Engineer: What surface does the binder cover?

Analyst: Mostly β-strands, with an adjoining loop, on an FlgD Ig-like domain-containing protein from Chloroflexota. The surface mixes aromatic and aliphatic side chains with charged ones. All structures and binding outcomes here are computed, not measured.

Engineer: The target is: MRKPPLYFGQGPPAKISINPSEGGVGTTFYVNATGFVANTPIKVEIYSPHNALVMFRTYTTDSRGSIGYANVSWSSAGQNHGNYLLRIYGTYRQDKKEKEDFLELQFRIK

The starting design, a helical minibinder, is: MSEEERERRIRERYEHMRKNPEAYRRLLEDLMREQARAEGEELSEERMERGLELNRRHVRRPYRRLRRERGEPPEEEEQ

This is the structural model for those sequences.
């Protein structure tokens, strides 16, 4: 079990992002996650506008609690237009406790 | 997104996993292989099994929380 580093206050909150947040069919989207517990598994999922799972993979966060080093990308070739959902499940600190839960955000394929 | 839509998605994801477990497993495996190939990585059987186990927990846990919050009876003893 890892102890949190000693620092004033709490560490940065867990955050996820996707870039771009909007693009045409065929756009490659890049996923980033930060603020998770270091060296732990996370799950990345993308859901279609009709709630169908269209991307699924697990990753291990680096020593900084991020997946940017793995350079997660997803091609939208063959997808329909609409609002998609990125969901990332993992372990992160909230209210001075580690919790296993998910964060999600919406992005668009136009 | 509305709270009603969030709850609907949680229930639908659980239902999808529960009603068609073999088809659901095959879907996850296919997606993991596709993404690993696109990223130029080899996907071991061990890593695939860990992903499947993690997914069962991630789908079931929000569903159980939602049922408790709504005062619904506990789910049956199933995976």
């Amino acid at each position: 079990m890892r102890k949190p580093p000693l620092y004033f206050g709490q560490g940065p909150p867990a955050k996820i992002s996707i870039n771009p947040s909007e693009g045409g069919v065929g756009t490659t989207f890049y996923v980033n996650a930060t603020g998770f517990v270091a060296n732990t598994p996370i799950k990345v999922e993308i859901y279609s506008p009709h709630n169908a799972l269209v991307m699924f993979r697990t990753y291990t966060t680096d020593s900084r609690g991020s997946i940017g080093y793995a350079n997660v990308s997803w091609s939208s070739a063959g997808q329909n237009h609409g609002n998609y959902l990125l969901r990332i499940y993992g372990t992160y600190r909230q209210d001075k406790k580690e919790k296993e839960d998910f964060l999600e955000l919406q992005f668009r394929i136009k | 997104m509305s709270e009603e839509e969030r709850e609907r998605r949680i229930r639908e994801r659980y239902e999808h996993m529960r009603k068609n477990p073999e088809a659901y497993r095959r879907l996850l495996e296919d997606l993991m292989r596709e993404q690993a190939r696109a990223e130029g990585e080899e996907l071991s059987e061990e890593r695939m099994e860990r992903g499947l186990e993690l997914n069962r927990r991630h789908v079931r846990r929000p569903y159980r929380r939602l049922r408790r919050e709504r005062g619904e009876p506990p789910e049956e003893e199933e995976q």

What about Q35N, in the binder's second helix?

Analyst: Gln35 rests against target Met55 and Arg57 and hydrogen-bonds to the Ser73 backbone. The variant is expected to be a weaker binder. Asparagine keeps Arg57 but bonds to the Phe56 backbone instead, probably being too short to reach Ser73.

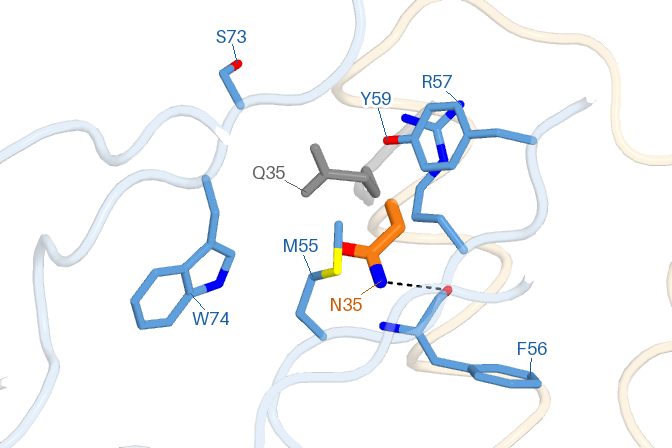
Q35N near target Met55, Arg57 and Ser73, with the old side chain gray, the new one orange and target residues blue. Only one of the repeated predictions is pictured each time, with dashes for its possible hydrogen bonds; the description keeps to bonds found in a majority of the models.

Engineer: And L31M, a turn earlier?

Analyst: Leu31 sits on a hydrophobic patch formed by target Leu53, Val54 and Phe56. Methionine is expected to make a much weaker binder. It keeps those partners and adds Met55, but binder Gln35 loses Met55 and Ser73, so the longer side chain may disturb its neighbor.

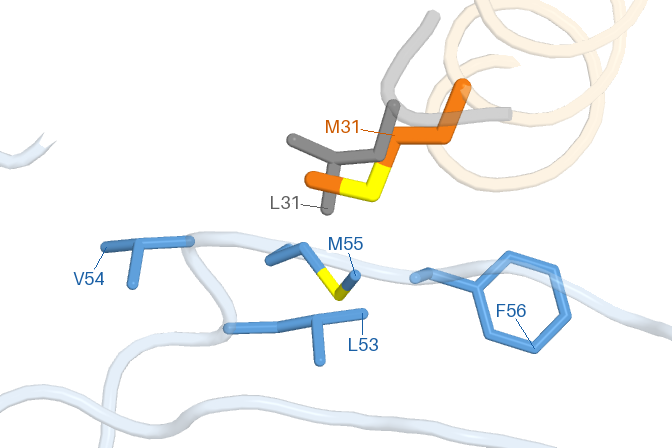
L31M beside target Leu53, Val54, Met55 and Phe56.

Engineer: What does L31E/E39D do?

Analyst: Besides Leu31, it replaces Glu39, which forms a salt bridge with target Arg57 and a hydrogen bond with Tyr59. A much weaker binder is expected, with no reliable placement on the target. Burying a charge and shortening the acid could both contribute.

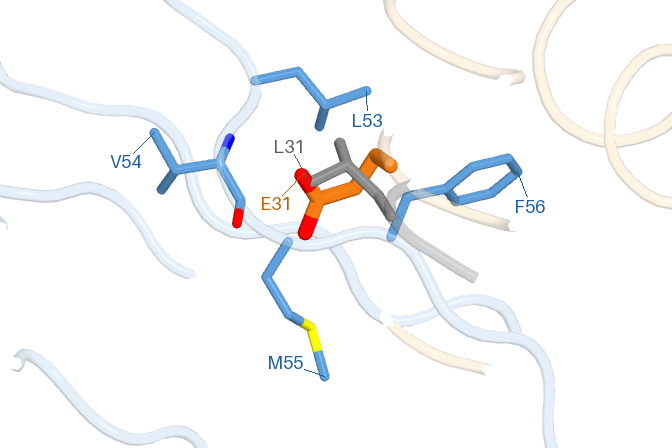
L31E with target Leu53, Val54 and Phe56.

Engineer: How about R61L, in the third helix?

Analyst: Arg61 makes a salt bridge with target Glu100. This variant is expected to bind more weakly. Leucine finds no lasting partner, so it apparently offers nothing in exchange for the charge pair.

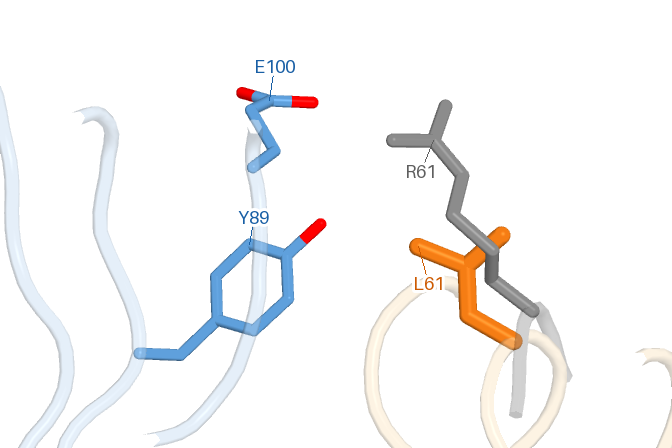
R61L near target Tyr89 and Glu100.

Engineer: And E41L, in the loop before that helix?

Analyst: Glu41 pairs with target Arg57, as Glu39 does. The expectation is a weaker binder. Leucine only grazes that arginine, suggesting that the negative charge is what helps here.

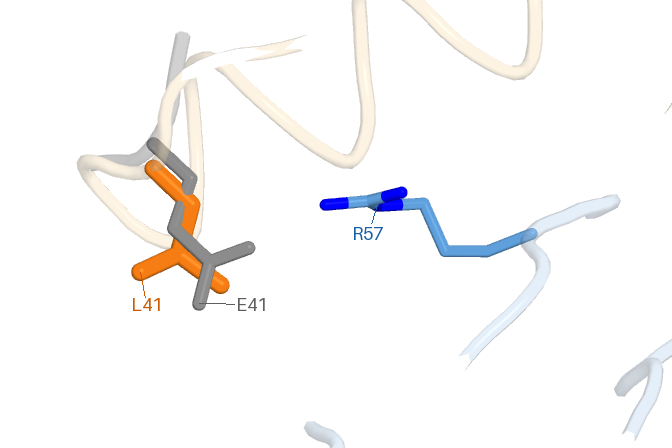
E41L beside target Arg57.

Engineer: What happens with L31N/R57Q?

Analyst: Leu31 covers the hydrophobic patch, and the binder's own Arg57 forms a salt bridge with target Glu100. The pair is expected to give a far weaker binder, without a dependable pose. Lost hydrophobic burial and lost charge pairing are both plausible causes.

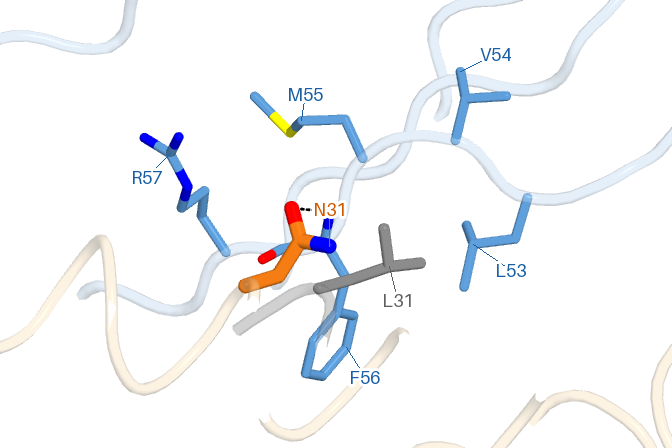
L31N with target Leu53, Val54 and Phe56.

Engineer: What about N55D/H58E?

Analyst: In the third helix, Asn55 hydrogen-bonds to target Lys43 and touches Phe56, while His58 lies against Lys43 and Tyr89. A weaker binder is expected. Asp55 gains a salt bridge with Lys43 but sits near target Glu45, and Glu58 sits near target Glu100. Repulsion may outweigh the gain, though neither substitution is isolated.

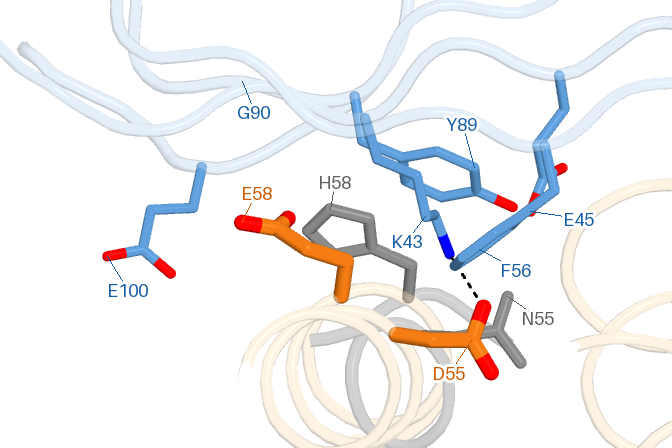
N55D/H58E among target Lys43, Glu45, Tyr89 and Glu100.

Engineer: And R9M/L31M?

Analyst: Arg9, in the first helix, only brushes target Asn51, Leu85 and Glu104; Leu31 is on its patch. The variant is expected to be much weaker and has no trustworthy pose. L31M is already costly alone, so this says little about Arg9.

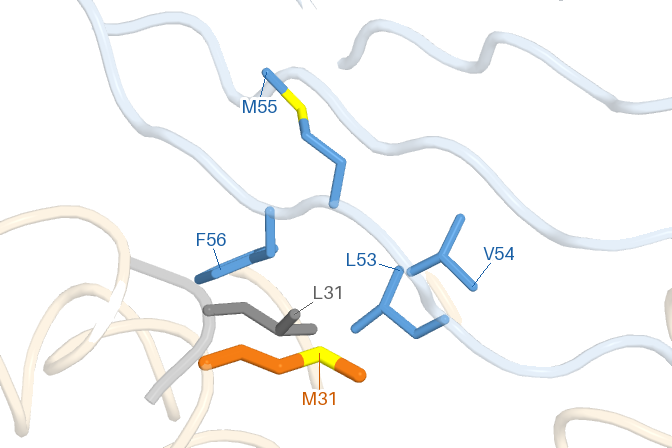
L31M against target Leu53, Val54 and Phe56.

Engineer: How does E12S/L54N fare?

Analyst: Glu12, in the first helix, hydrogen-bonds to target Asn51, and Leu54, in the third, leans on target Thr58. Expect a far weaker binder, with no convincing arrangement of the complex. Serine may fall short of Asn51, and asparagine offers less nonpolar surface, but their effects cannot be separated.

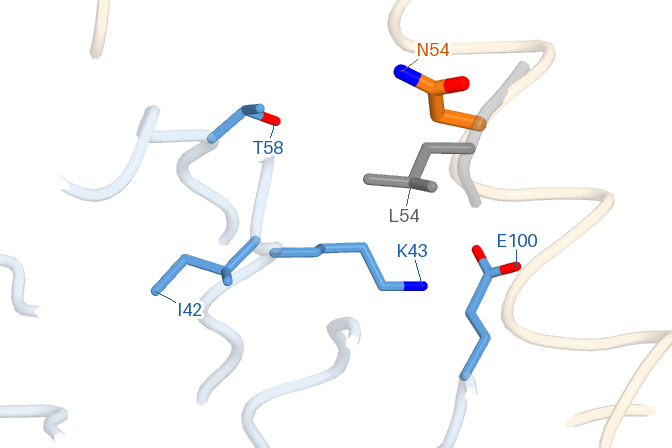
L54N near target Lys43 and Thr58.

Engineer: What about L31A alone?

Analyst: It trims the leucine covering target Leu53, Val54 and Phe56 to a methyl group. That is expected to make a much weaker binder, and no reliable pose emerges. Alongside the methionine result, this suggests that the patch needs a particular size and shape of hydrophobic side chain.

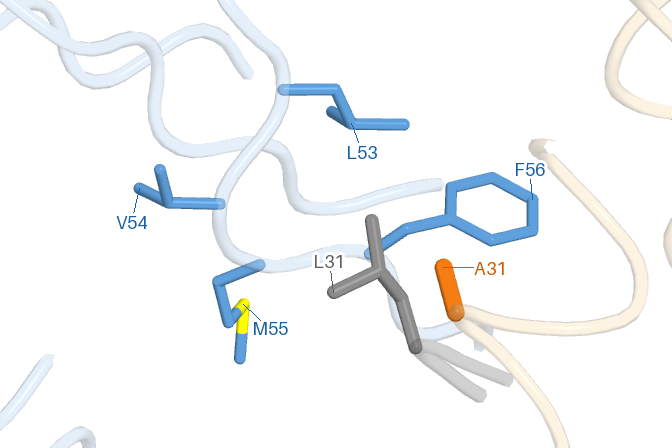
L31A facing target Leu53, Val54 and Phe56.

Engineer: And L28G, in the same helix?

Analyst: Leu28 also rests on target Phe56. The variant is expected to be weaker. Glycine scarcely reaches that residue, probably leaving the ring less covered, and it may also loosen the helix.

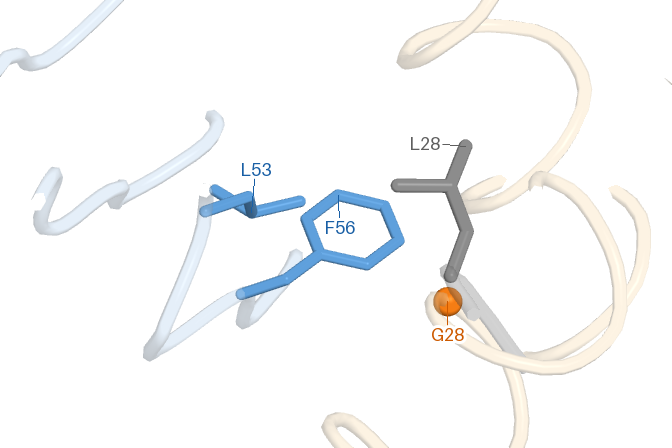
L28G near target Leu53 and Phe56.

Engineer: What comes of Q35N/E39P?

Analyst: Gln35 reaches target Met55, Arg57 and Ser73, while Glu39 engages target Arg57 and Tyr59. A much weaker binder is expected, with no settled pose. The drop exceeds that of Q35N alone, so proline probably adds harm by removing the acid or distorting the helix.

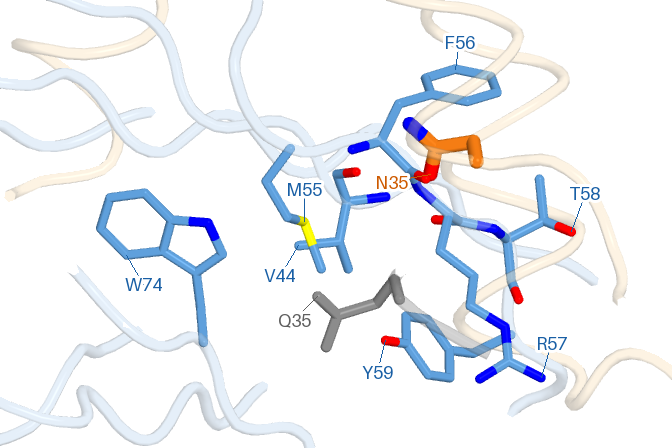
Q35N, with the variant laid onto the earlier design's pose, near target Met55, Phe56 and Arg57.

Engineer: How about H16Q/R61A?

Analyst: His16, in the first helix, has no lasting target contact, and Arg61 pairs with target Glu100. This variant is expected to be a stronger binder and becomes the current lead, so both substitutions carry forward. Gln16 also lacks a steady partner, Ala61 nestles against Glu100, and binder Arg9 and His58 gain contact with target Glu104 and Ile42, respectively. The Arg61 salt bridge looks dispensable here. Alanine may fit where leucine did not, but the gain could equally come from Gln16.

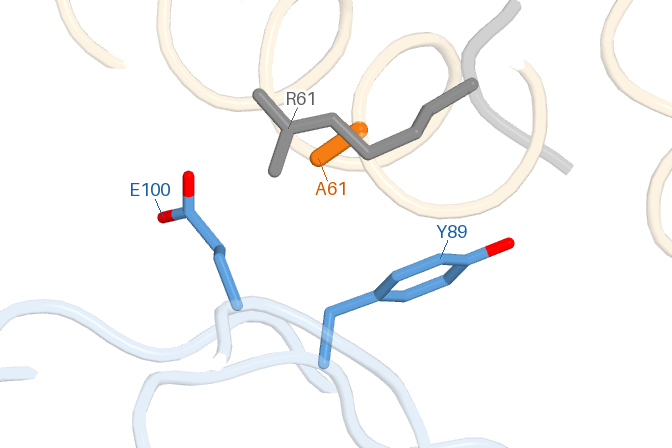
R61A beside target Tyr89 and Glu100.

Engineer: What does N55L do to the current lead?

Analyst: Asn55 hydrogen-bonds to target Lys43 and touches Phe56. With leucine, a far weaker binder is expected. The pose shifts, Leu55 meets target Leu53 instead, and binder Met1 and Arg6 lose contacts. The polar amide probably helps keep the binder aligned.

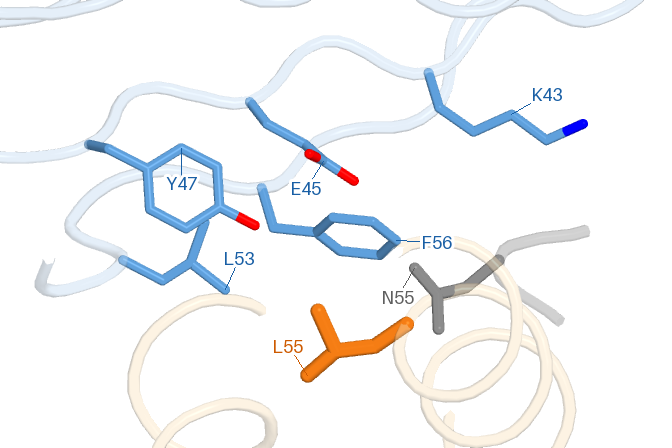
N55L among target Lys43, Leu53 and Phe56.

Engineer: And R9L/N55S?

Analyst: In the current lead, Arg9 touches target Leu85 and forms a salt bridge with Glu104, despite lying near Arg87; Asn55 bonds to target Lys43. The variant is expected to bind much more weakly. Leu9 only skims target Asn51 and Arg87, and Ser55 keeps Phe56 but loses Lys43. Either lost polar link could be responsible.

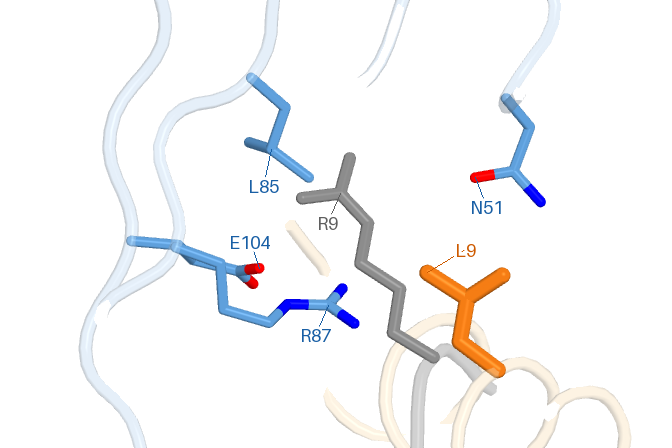
R9L near target Leu85, Arg87 and Glu104.

Engineer: What about R13M/L31I?

Analyst: Arg13, in the first helix, lies against target Tyr47 and hydrogen-bonds to it, while Leu31 spans target Leu53 through Phe56. Here the expectation is a much weaker binder. Met13 hardly reaches Tyr47, and Ile31 loses Val54. The missing hydrogen bond and isoleucine's different branching could each matter.

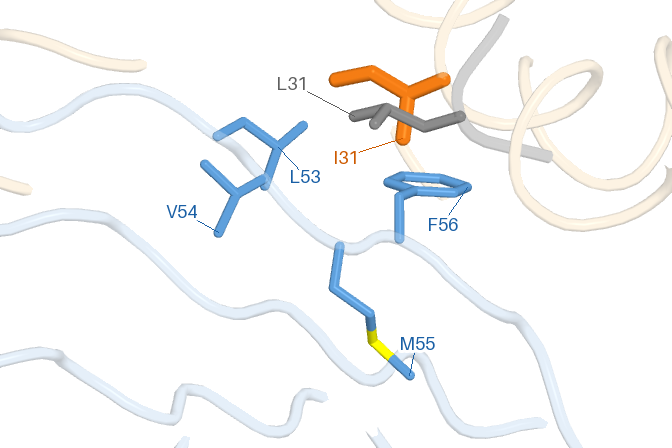
L31I over target Leu53, Val54, Met55 and Phe56.

Engineer: And Q35I?

Analyst: In the current lead, Gln35 rests against target Arg57. Isoleucine is expected to yield a far weaker binder. It retains that contact, so the contacts do not explain the drop. A β-branched, nonpolar side chain may simply suit this spot poorly.

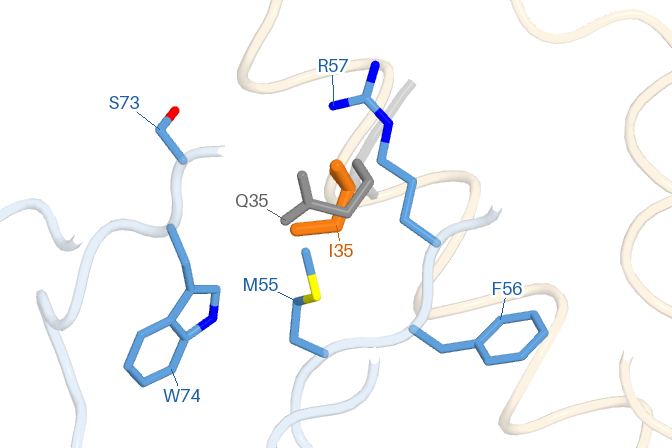
Q35I near target Met55, Arg57 and Ser73.

Engineer: What happens with G51P, in the third helix?

Analyst: Gly51 makes only glancing contact with target Phe56 and Thr58. The variant is expected to be a stronger binder and becomes the current lead, keeping H16Q/R61A. Pro51 settles against Thr58, binder Glu39 regains close contact with target Tyr59, and Arg13 bonds to the target's Asn51 backbone. Proline often strains helices, but here its ring probably supplies surface that glycine lacks and may usefully restrict the backbone.

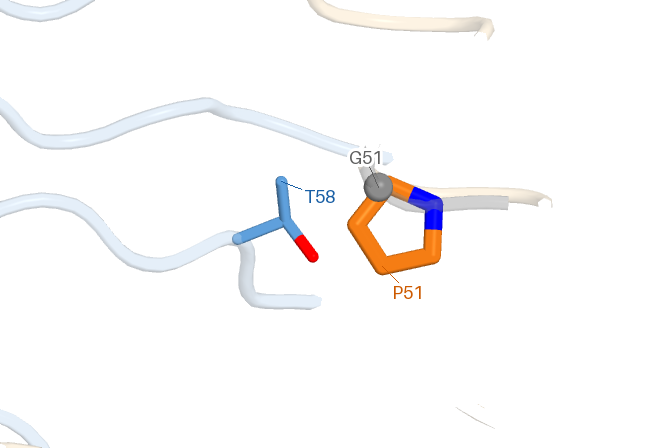
G51P beside target Thr58.

Engineer: And E12Q/Q35K?

Analyst: Glu12 hydrogen-bonds to target Asn51, and Gln35 now touches target Met55 and Arg57 and bonds to the Ser73 backbone. A much weaker binder is expected. Both new residues keep those contacts, and only binder Arg13's bond to the Asn51 backbone disappears, which hardly explains the drop. A lysine beside target Arg57 may be unfavorable, but E12Q could contribute too.

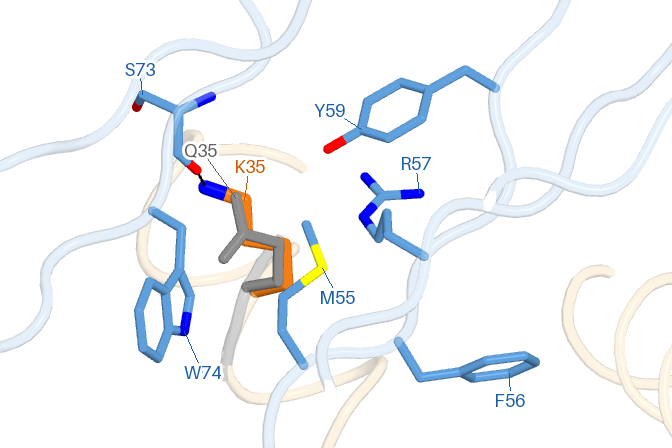
Q35K near target Met55, Arg57 and Ser73.

Engineer: Which design comes out best overall?

Analyst: The one carrying H16Q/G51P/R61A. It is expected to be a much stronger binder than the start, and its interface is predicted with confidence. Its sequence is: MSEEERERRIRERYEQMRKNPEAYRRLLEDLMREQARAEGEELSEERMERPLELNRRHVRAPYRRLRRERGEPPEEEEQ

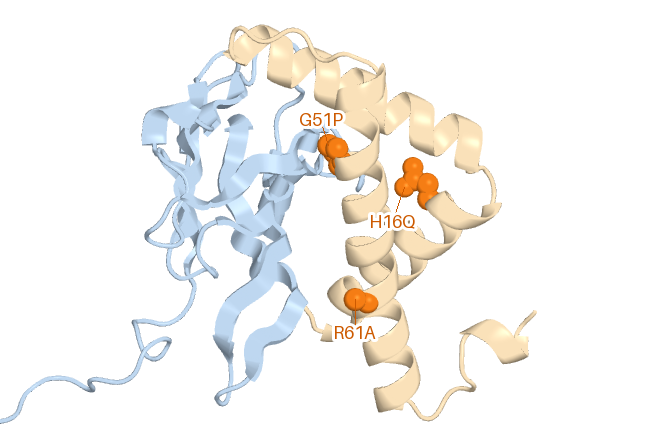
The final complex, with the target pale blue, the binder pale orange and side chains that differ from the start as orange spheres.

Engineer: So what does this target want from a binder?

Analyst: The predictions favor hydrophobic cover for target Leu53, Val54 and Phe56, supplied by binder Leu28, Leu31 and Met32. Position 31 looks especially particular, since every variant replacing its leucine is expected to be much weaker. Further along, they favor glutamine at 35 and glutamates at 39 and 41 facing target Arg57.

On the third helix, they favor Pro51 against target Thr58 and a neutral amide, Asn55, bonding to target Lys43. The best design also keeps Leu54 on Thr58, binder Arg57 and His58 at target Glu100, and first-helix Glu12 and Arg13 at target Asn51 and Tyr47. Those are only changed in pairs, so their individual worth is less certain, as is that of Gln16 and Ala61.

The predictions argue against shrinking or reshaping the leucines on the hydrophobic patch, putting bulky nonpolar side chains at binder positions 35, 41, 55 or 61, and adding acids near target Glu45 and Glu100.